# Mutating an antibody Fv against the BEN domain of vaccinia OPG067

The surface covered by this antibody Fv was a largely helical face of the BEN domain of vaccinia virus protein OPG067. It combined a hydrophobic patch, a pair of acidic side chains and a cluster of basic residues around a proline. All structures and effects described here came from a structure prediction model and may not reflect real binding.

Target sequence: EEDTLFIKQMVEQCVTSQELVEKVLKILFRDLFKSGEYKAYRYDDDVENGFIGLDTLKLNIVHDIVEPCMPVRRPVAKILCKEMVNKYFENPLHII

Starting design: VH: QITLKESGPTLVKPTQTLTLTCTFSGFSSLQQFPPSSWIRQPPGKALEWLASIDWIDKKDYNPSLKSRLTVTKDTSKNQVVLTMTNMDPVDTATYYCARRQYGAFGYWGQGTLVTVSS VL: DIQMTQSPSSLSTSVGDRVTITCRASQDIYKELAWYQQKPGKAPKLLIYDASKLLSGVASRFSGSGSGTDFTFTISSLQPEDVATYFCQQNADRLFTFGQGTKLEIK

The predicted pose of the binder on its target:
Amino acid sequence: EEDTLFIKQMVEQCVTSQELVEKVLKILFRDLFKSGEYKAYRYDDDVENGFIGLDTLKLNIVHDIVEPCMPVRRPVAKILCKEMVNKYFENPLHII
Amino acid sequence: QITLKESGPTLVKPTQTLTLTCTFSGFSSLQQFPPSSWIRQPPGKALEWLASIDWIDKKDYNPSLKSRLTVTKDTSKNQVVLTMTNMDPVDTATYYCARRQYGAFGYWGQGTLVTVSS
Amino acid sequence: DIQMTQSPSSLSTSVGDRVTITCRASQDIYKELAWYQQKPGKAPKLLIYDASKLLSGVASRFSGSGSGTDFTFTISSLQPEDVATYFCQQNADRLFTFGQGTKLEIK
């Protein structure tokens, strides 16, 4: 319930797809960002580069919120959403 | 515990305007944000998507019916409303509301049959 | 506008048989396809998304495959409770179109 109100407030302030993804990620993966563990995570498992894949149930929620707001067809929206997730985990600008 | 429920008239005369309300409850904070949609099914026939509305009030309509359709929401009442003008007997169908999940329709109401006849 | 064509329109087979239903899109929809089960008087139930991914709680005898324009839904061993109508649905664009359905019966 606290999370519901917080998400509505954060989302109503968003003006771009990237900002929306970032705000949703901060809420869904808050523990990873608070602990600093986010550095070990990316969208997919990546054994070669040493990354652990993010929780797929949470990722599906990100997609279902963000994709409908994008001005592109879903196959492209899925790719862009994944790229935005990885971009944020690689270099988050405002942690905590 | 998650529910969607359609409400509105079950009998409508030709040329009248249909108004249906979908009331939803039991969604967690994260599940309230994906879009809501209206879908209908004439007896014995295929499902037909009508309209969708998302959390920022972005609306999409079936192009073949767009001139007859309006979708709105009232977040304070957990409701989404469909209005369809100039009803005709061919519009007789079960009308469903649904919520997006996995890019598809993961949550459905039970449906309400709307009959259009004199 | 993306049209979805299902085959067959109806099917009557025996318990334990393998059931195959196909769905063809009028244009490339990549893997943006869902499969639904609908029993009489009930709303559709989502079984498969992204062409091949089963929802939690869906029996493993159900499966989906395909990409592009040709998709297949399979029940590996038909059970009595699987009597229903099955629909495909594309979600590659914002306009969501459904196949006409396949009515499955046990003979």

Binder residues carry H: for the heavy chain or L: for the light chain, and residues without a prefix belong to the target. Numbering is sequential along each chain, with no antibody scheme applied.

At the start, CDR-H1 and CDR-H2 lay over the hydrophobic patch, which included Ile7, Val11, Ile65 and Pro68. CDR-H3 reached Asn60 and Asp64, while L:Glu32 and L:Asp50 formed salt bridges with Arg74 and Lys78.

## Round 1: L:Gln27Tyr and L:Ala92Val

With L:Gln27Tyr and L:Ala92Val, the binder was expected to bind far less tightly. L:Gln27 in CDR-L1 had only grazed Arg73, and L:Ala92 in CDR-L3 had shared a main-chain hydrogen bond with Arg74. The mutant could not be placed reliably on the target, and neither mutation could be singled out. The starting design remained the running best.

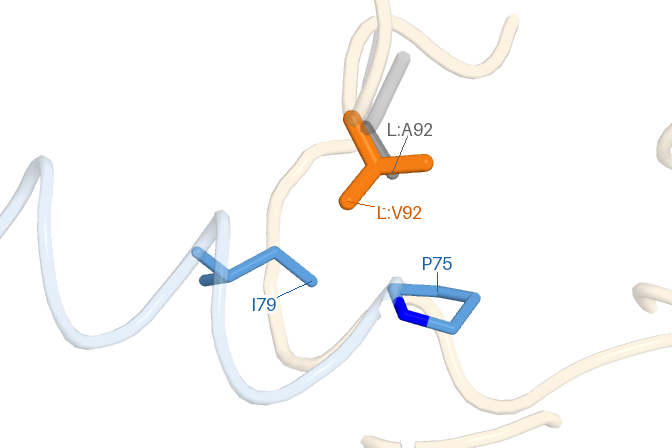
L:Ala92Val with Pro75 and Ile79, the old binder overlaid on the new pose, showing the old side chain in gray, the new in orange and target residues in blue. The close-ups each come from a single predicted structure, whose polar contacts are dashed; the text goes by what most predictions agree on, which may be fewer bonds.

## Round 2: H:Tyr102His

Carrying H:Tyr102His, the binder was predicted to bind worse than the running best. In CDR-H3, histidine kept the tyrosine's packing against Asn60 and backbone hydrogen bond to Asp64, and added another to Arg74. However, H:Gly103 lost its bond to Asp64, and H:Phe33 and H:Pro34 left Ile65. The smaller ring may have seated the heavy-chain loops less well, and tyrosine stayed.

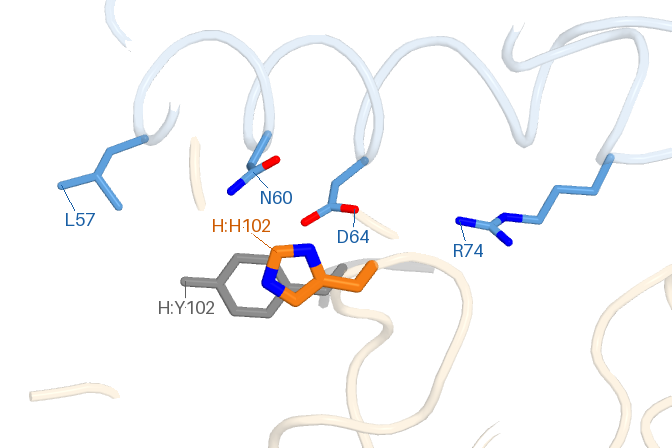
H:Tyr102His with Leu57, Asn60, Asp64 and Arg74.

## Round 3: L:Tyr30Asp

L:Tyr30Asp seemed to leave predicted affinity intact. Aspartate rested against Pro75 as tyrosine had, suggesting that this CDR-L1 contact did not need a ring. It found no salt bridge in the basic cluster and was not kept.

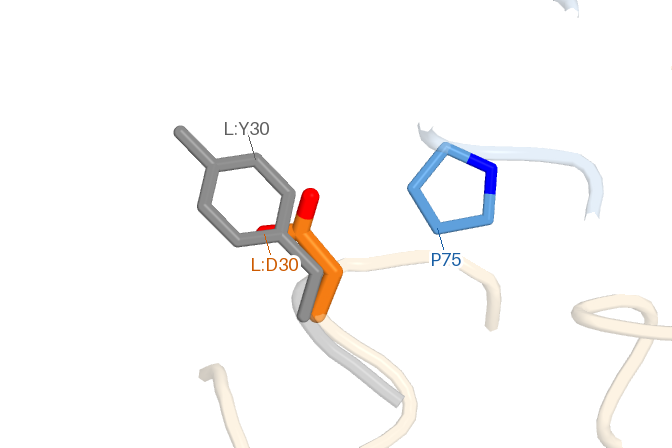
L:Tyr30Asp with Pro75.

## Round 4: H:Phe33Trp and L:Arg94Val

It would seem that H:Phe33Trp and L:Arg94Val left computed affinity about where it was. In CDR-H1, tryptophan kept Ile7 and Ile65, gave up Lys8, reached Ile27 and Leu28, and hydrogen-bonded to Thr4. In CDR-L3, valine could not replace the arginine's hydrogen bonds to the backbone of Pro68 and Met70. Gains and losses may have cancelled, and the pair was dropped.

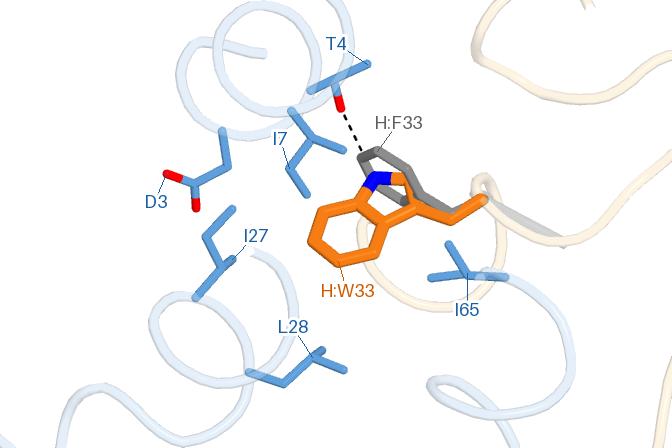
H:Phe33Trp with Thr4, Ile7, Ile27, Leu28 and Ile65, the old binder overlaid on the new pose.

## Round 5: H:Phe33Tyr and L:Arg94His

With H:Phe33Tyr and L:Arg94His, the binder was expected to bind about as tightly as before. Tyrosine preserved the aromatic packing against Ile7 and Ile65 and added hydrogen bonds to Thr4. Histidine leaned on Pro68 but lacked the arginine's hydrogen bonds. The running best was unchanged.

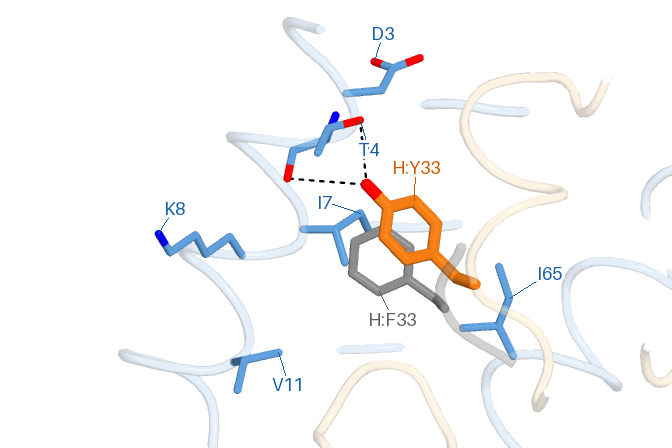
H:Phe33Tyr with Thr4, Ile7, Lys8 and Ile65.

## Round 6: L:Ala92Ser

Carrying L:Ala92Ser, the binder was predicted to bind better than the running best. Serine retained the main-chain bond with Arg74 and also lay against Pro75, which may have improved the fit. Across the interface, H:Trp55 exchanged Leu20 and Cys69 for Lys8. The mutation was carried forward.

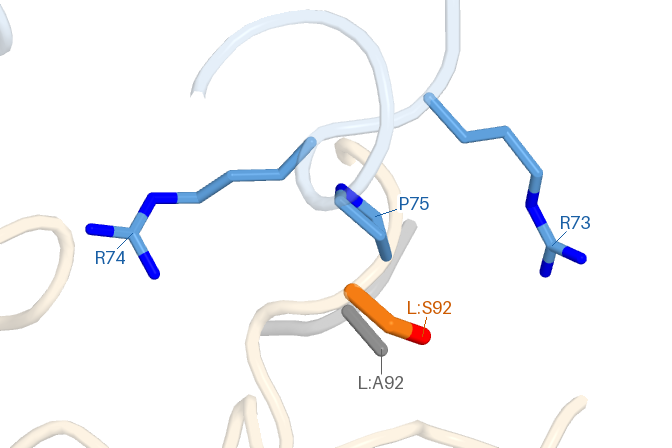
L:Ala92Ser with Arg73, Arg74 and Pro75.

## Round 7: H:Tyr102Lys

H:Tyr102Lys seemed to diminish predicted affinity greatly. Tyrosine had contacted Asn60 and, through its backbone, Asp64, whereas the lysine variant gave no trustworthy complex. A flexible cation was probably a poor substitute for the broad, neutral ring, and it was discarded.

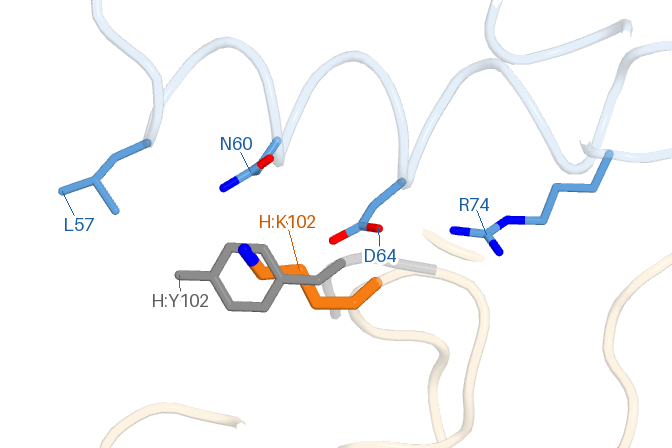
H:Tyr102Lys with Leu57, Asn60, Asp64 and Arg74.

## Round 8: H:Ile56Arg

It would seem that H:Ile56Arg left modelled affinity far lower. This CDR-H2 isoleucine had rested on Val11, and a long, charged side chain plausibly did not suit that hydrophobic surface. The mutant's placement was too uncertain to read new contacts from, and isoleucine stayed.

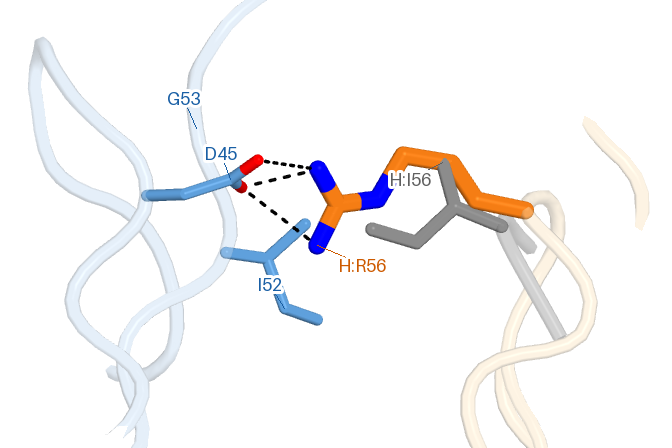
H:Ile56Arg with Asp45, Ile52 and Gly53, the old binder overlaid on the new pose.

## Round 9: H:Pro34Ser and L:Asn91Ser

With H:Pro34Ser and L:Asn91Ser, the binder was expected to bind more tightly. Where proline had packed against Asp64 and Ile65, H:Ser34 offered the aspartate a hydrogen bond. L:Ser91 turned a glancing contact with Arg74 into a backbone hydrogen bond. H:Trp55 also bonded to the Ile65 backbone, although H:Tyr102 lost its bond to Asp64. Either serine could have been responsible, and both were kept.

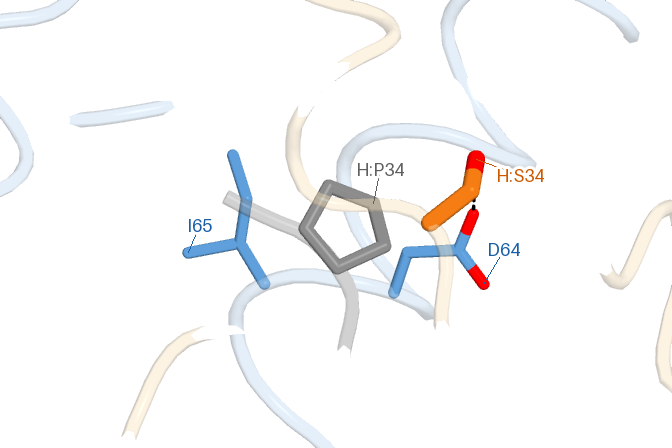
H:Pro34Ser with Asp64 and Ile65.

## Round 10: H:Pro35Leu, L:Lys53Arg and L:Ser92Ala

Carrying H:Pro35Leu, L:Lys53Arg and the reversion L:Ser92Ala, the binder was predicted to bind better than the running best. H:Leu35 lost the proline's faint contact with Asp64, L:Arg53 in CDR-L2 just reached Asp44, and L:Ala92 sat against Pro75 as serine had. L:Glu32 gained packing with Arg74, but these small shifts hardly explained the improvement. All three went forward.

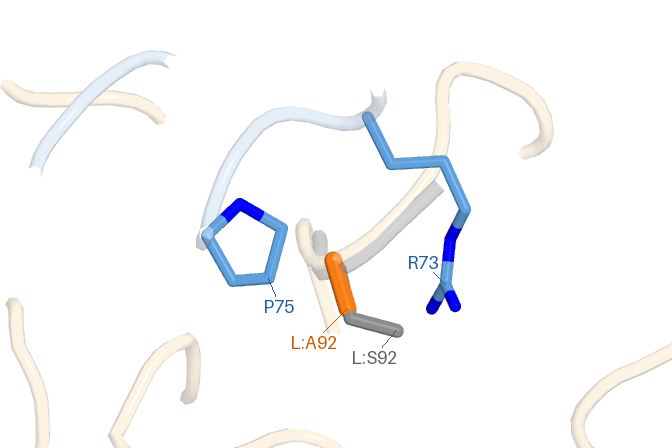
L:Ser92Ala with Arg73 and Pro75.

## Round 11: H:Trp55Tyr, H:Tyr102Thr and L:Arg53Phe

Together, H:Trp55Tyr, H:Tyr102Thr and L:Arg53Phe seemed to diminish predicted affinity. H:Tyr55 retained Val11 and Ile65 while trading Lys8 for Pro68, and L:Phe53 made no lasting contact. H:Thr102 still touched Asn60 but lost the hydrogen bond to it and the packing against Thr56. That lost reach was a plausible cause, though not an isolated one, and the set was dropped.

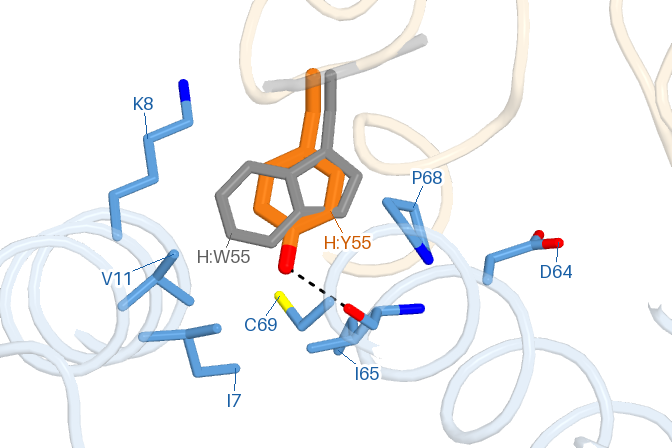
H:Trp55Tyr with Lys8, Val11, Ile65 and Pro68.

## Round 12: H:Phe33Trp, H:Ile56Val and H:Tyr102Glu

It would seem that H:Phe33Trp, H:Ile56Val and H:Tyr102Glu left computed affinity lower. Tryptophan kept the phenylalanine's contacts and added Asp64, but the shorter valine held Pro68 without Cys69. Glutamate hydrogen-bonded to Asn60 yet lost Thr56, and its charge may have been unwelcome near Asp64. None was kept.

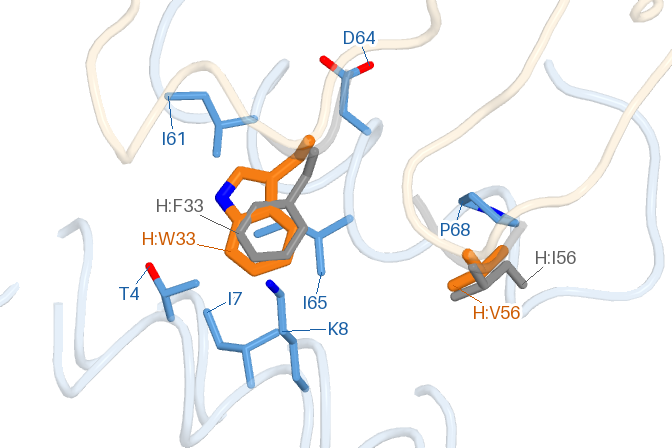
H:Phe33Trp and H:Ile56Val with Thr4, Ile7, Lys8, Asp64, Ile65 and Pro68.

## Round 13: H:Leu35Pro, L:Lys31Asn and L:Ala92Asp

With H:Leu35Pro, L:Lys31Asn and L:Ala92Asp, the binder was expected to bind slightly less tightly. Proline again brushed Asp64, L:Asn31 gained a hydrogen bond to Lys78, and L:Asp92 added a salt bridge with Arg73 and a main-chain bond with Arg74. Meanwhile H:Leu30 left Leu28 and H:Ile56 left Cys69. The polar gains perhaps did not repay the lost packing, and the running best stood.

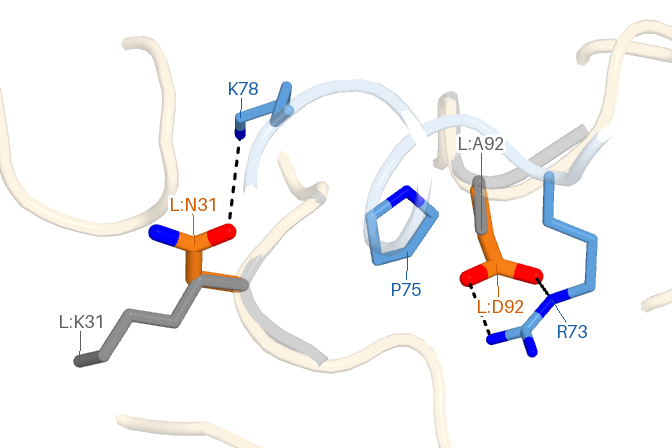
L:Ala92Asp and L:Lys31Asn with Arg73, Pro75 and Lys78.

## Round 14: H:Trp55Tyr, H:Arg100His and L:Ala92Ile

Carrying H:Trp55Tyr, H:Arg100His and L:Ala92Ile, the binder was predicted to bind much like the running best. Tyrosine again covered Val11 and Ile65, and isoleucine touched Arg73 as well as Pro75. In CDR-H3, histidine removed both the arginine's salt bridge with Glu67 and its like-charge approach to Arg74, possibly an even trade. These mutations were not adopted.

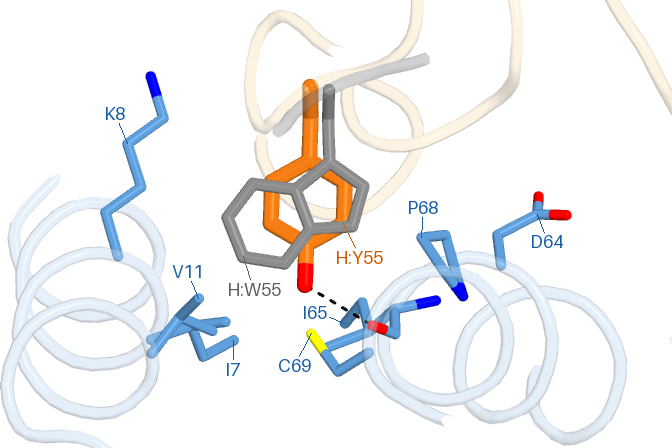
H:Trp55Tyr with Ile7, Lys8, Val11, Ile65 and Pro68.

## Round 15: H:Gln32Leu and L:Phe96Tyr

H:Gln32Leu and L:Phe96Tyr seemed to enhance predicted affinity slightly. Leucine gave up the glutamine's packing against Thr4 and hydrogen bond to Lys8, and neither new residue touched the target consistently. Any benefit was presumably indirect, perhaps through the new salt bridge between H:Arg100 and Asp64. Both joined the running best.

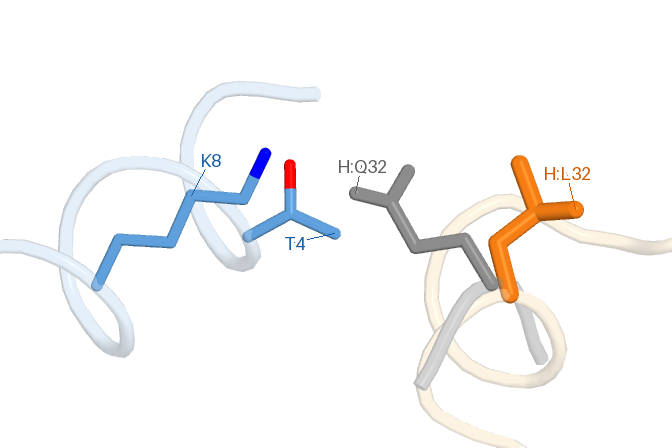
H:Gln32Leu with Thr4 and Lys8.

## Round 16: H:Ile56Leu, L:Arg53Lys and L:Ser91Asn

It would seem that H:Ile56Leu, L:Arg53Lys and L:Ser91Asn left modelled affinity about where it was. Leucine, similar in size and hydrophobicity to isoleucine, still covered Pro68 and Cys69. Lysine lost only a marginal contact with Asp44, and asparagine grazed Arg74 as serine had. The running best did not change.

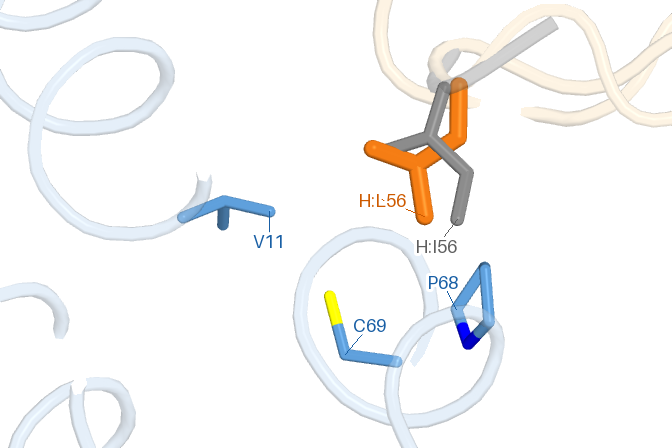
H:Ile56Leu with Val11, Pro68 and Cys69.

## Round 17: L:Ser91Trp

With L:Ser91Trp, the binder was expected to bind less tightly. Where serine had skimmed Arg74, tryptophan packed against it and made a backbone hydrogen bond, but the salt bridge between L:Glu32 and Arg74 disappeared. The bulky ring may have disrupted a more valuable interaction than it supplied, and serine stayed.

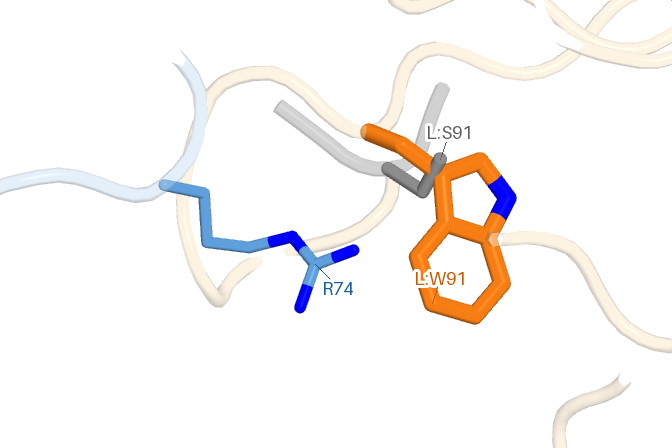
L:Ser91Trp with Arg74.

## The final design and what the target wants

The overall best design came from round 15 and was predicted to bind far better than the start, with a confidently modelled interface. It carried H:Gln32Leu, H:Pro34Ser, H:Pro35Leu, L:Lys53Arg, L:Asn91Ser and L:Phe96Tyr.

Final design: VH: QITLKESGPTLVKPTQTLTLTCTFSGFSSLQLFSLSSWIRQPPGKALEWLASIDWIDKKDYNPSLKSRLTVTKDTSKNQVVLTMTNMDPVDTATYYCARRQYGAFGYWGQGTLVTVSS VL: DIQMTQSPSSLSTSVGDRVTITCRASQDIYKELAWYQQKPGKAPKLLIYDASRLLSGVASRFSGSGSGTDFTFTISSLQPEDVATYFCQQSADRLYTFGQGTKLEIK

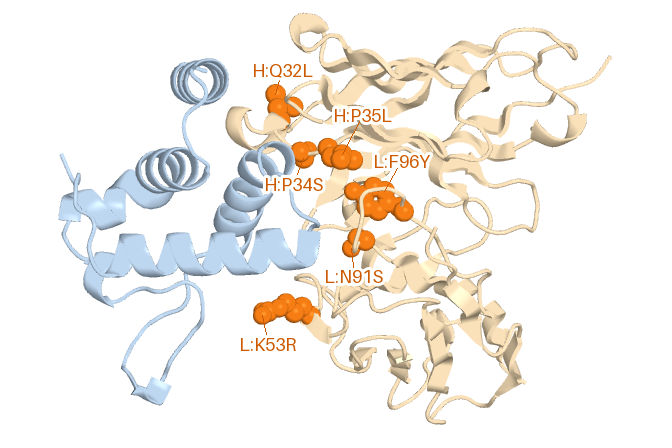
The final complex, with the target in pale blue, the binder in pale orange and side chains that differ from the start as orange spheres.

Over the hydrophobic patch, the predictions favored aromatic rings: H:Phe33 against Thr4, Ile7 and Ile65, and H:Trp55 against Ile7, Lys8, Val11 and Ile65. Other aromatics were tolerated at both positions in some combinations. Beside them, H:Leu30 covered Ile61, H:Asp54 met Pro68, and isoleucine or leucine at H:56 covered Pro68 and Cys69. Tyrosine was preferred at H:102, against Thr56 and Asn60, and every design that replaced it fared worse.

At the charged surfaces, the predictions favored complementary partners, with L:Glu32 pairing with Arg74 and Lys78, L:Asp50 with Lys78, and the more replaceable H:Arg100 with Asp64 and Glu67. None of the retained mutations was a principal contact in the final complex, so they probably helped by adjusting how the loops sat. The changes to avoid, by these predictions, were arginine at H:56, loss of the tyrosine at H:102, especially to lysine, and a bulky ring at L:91.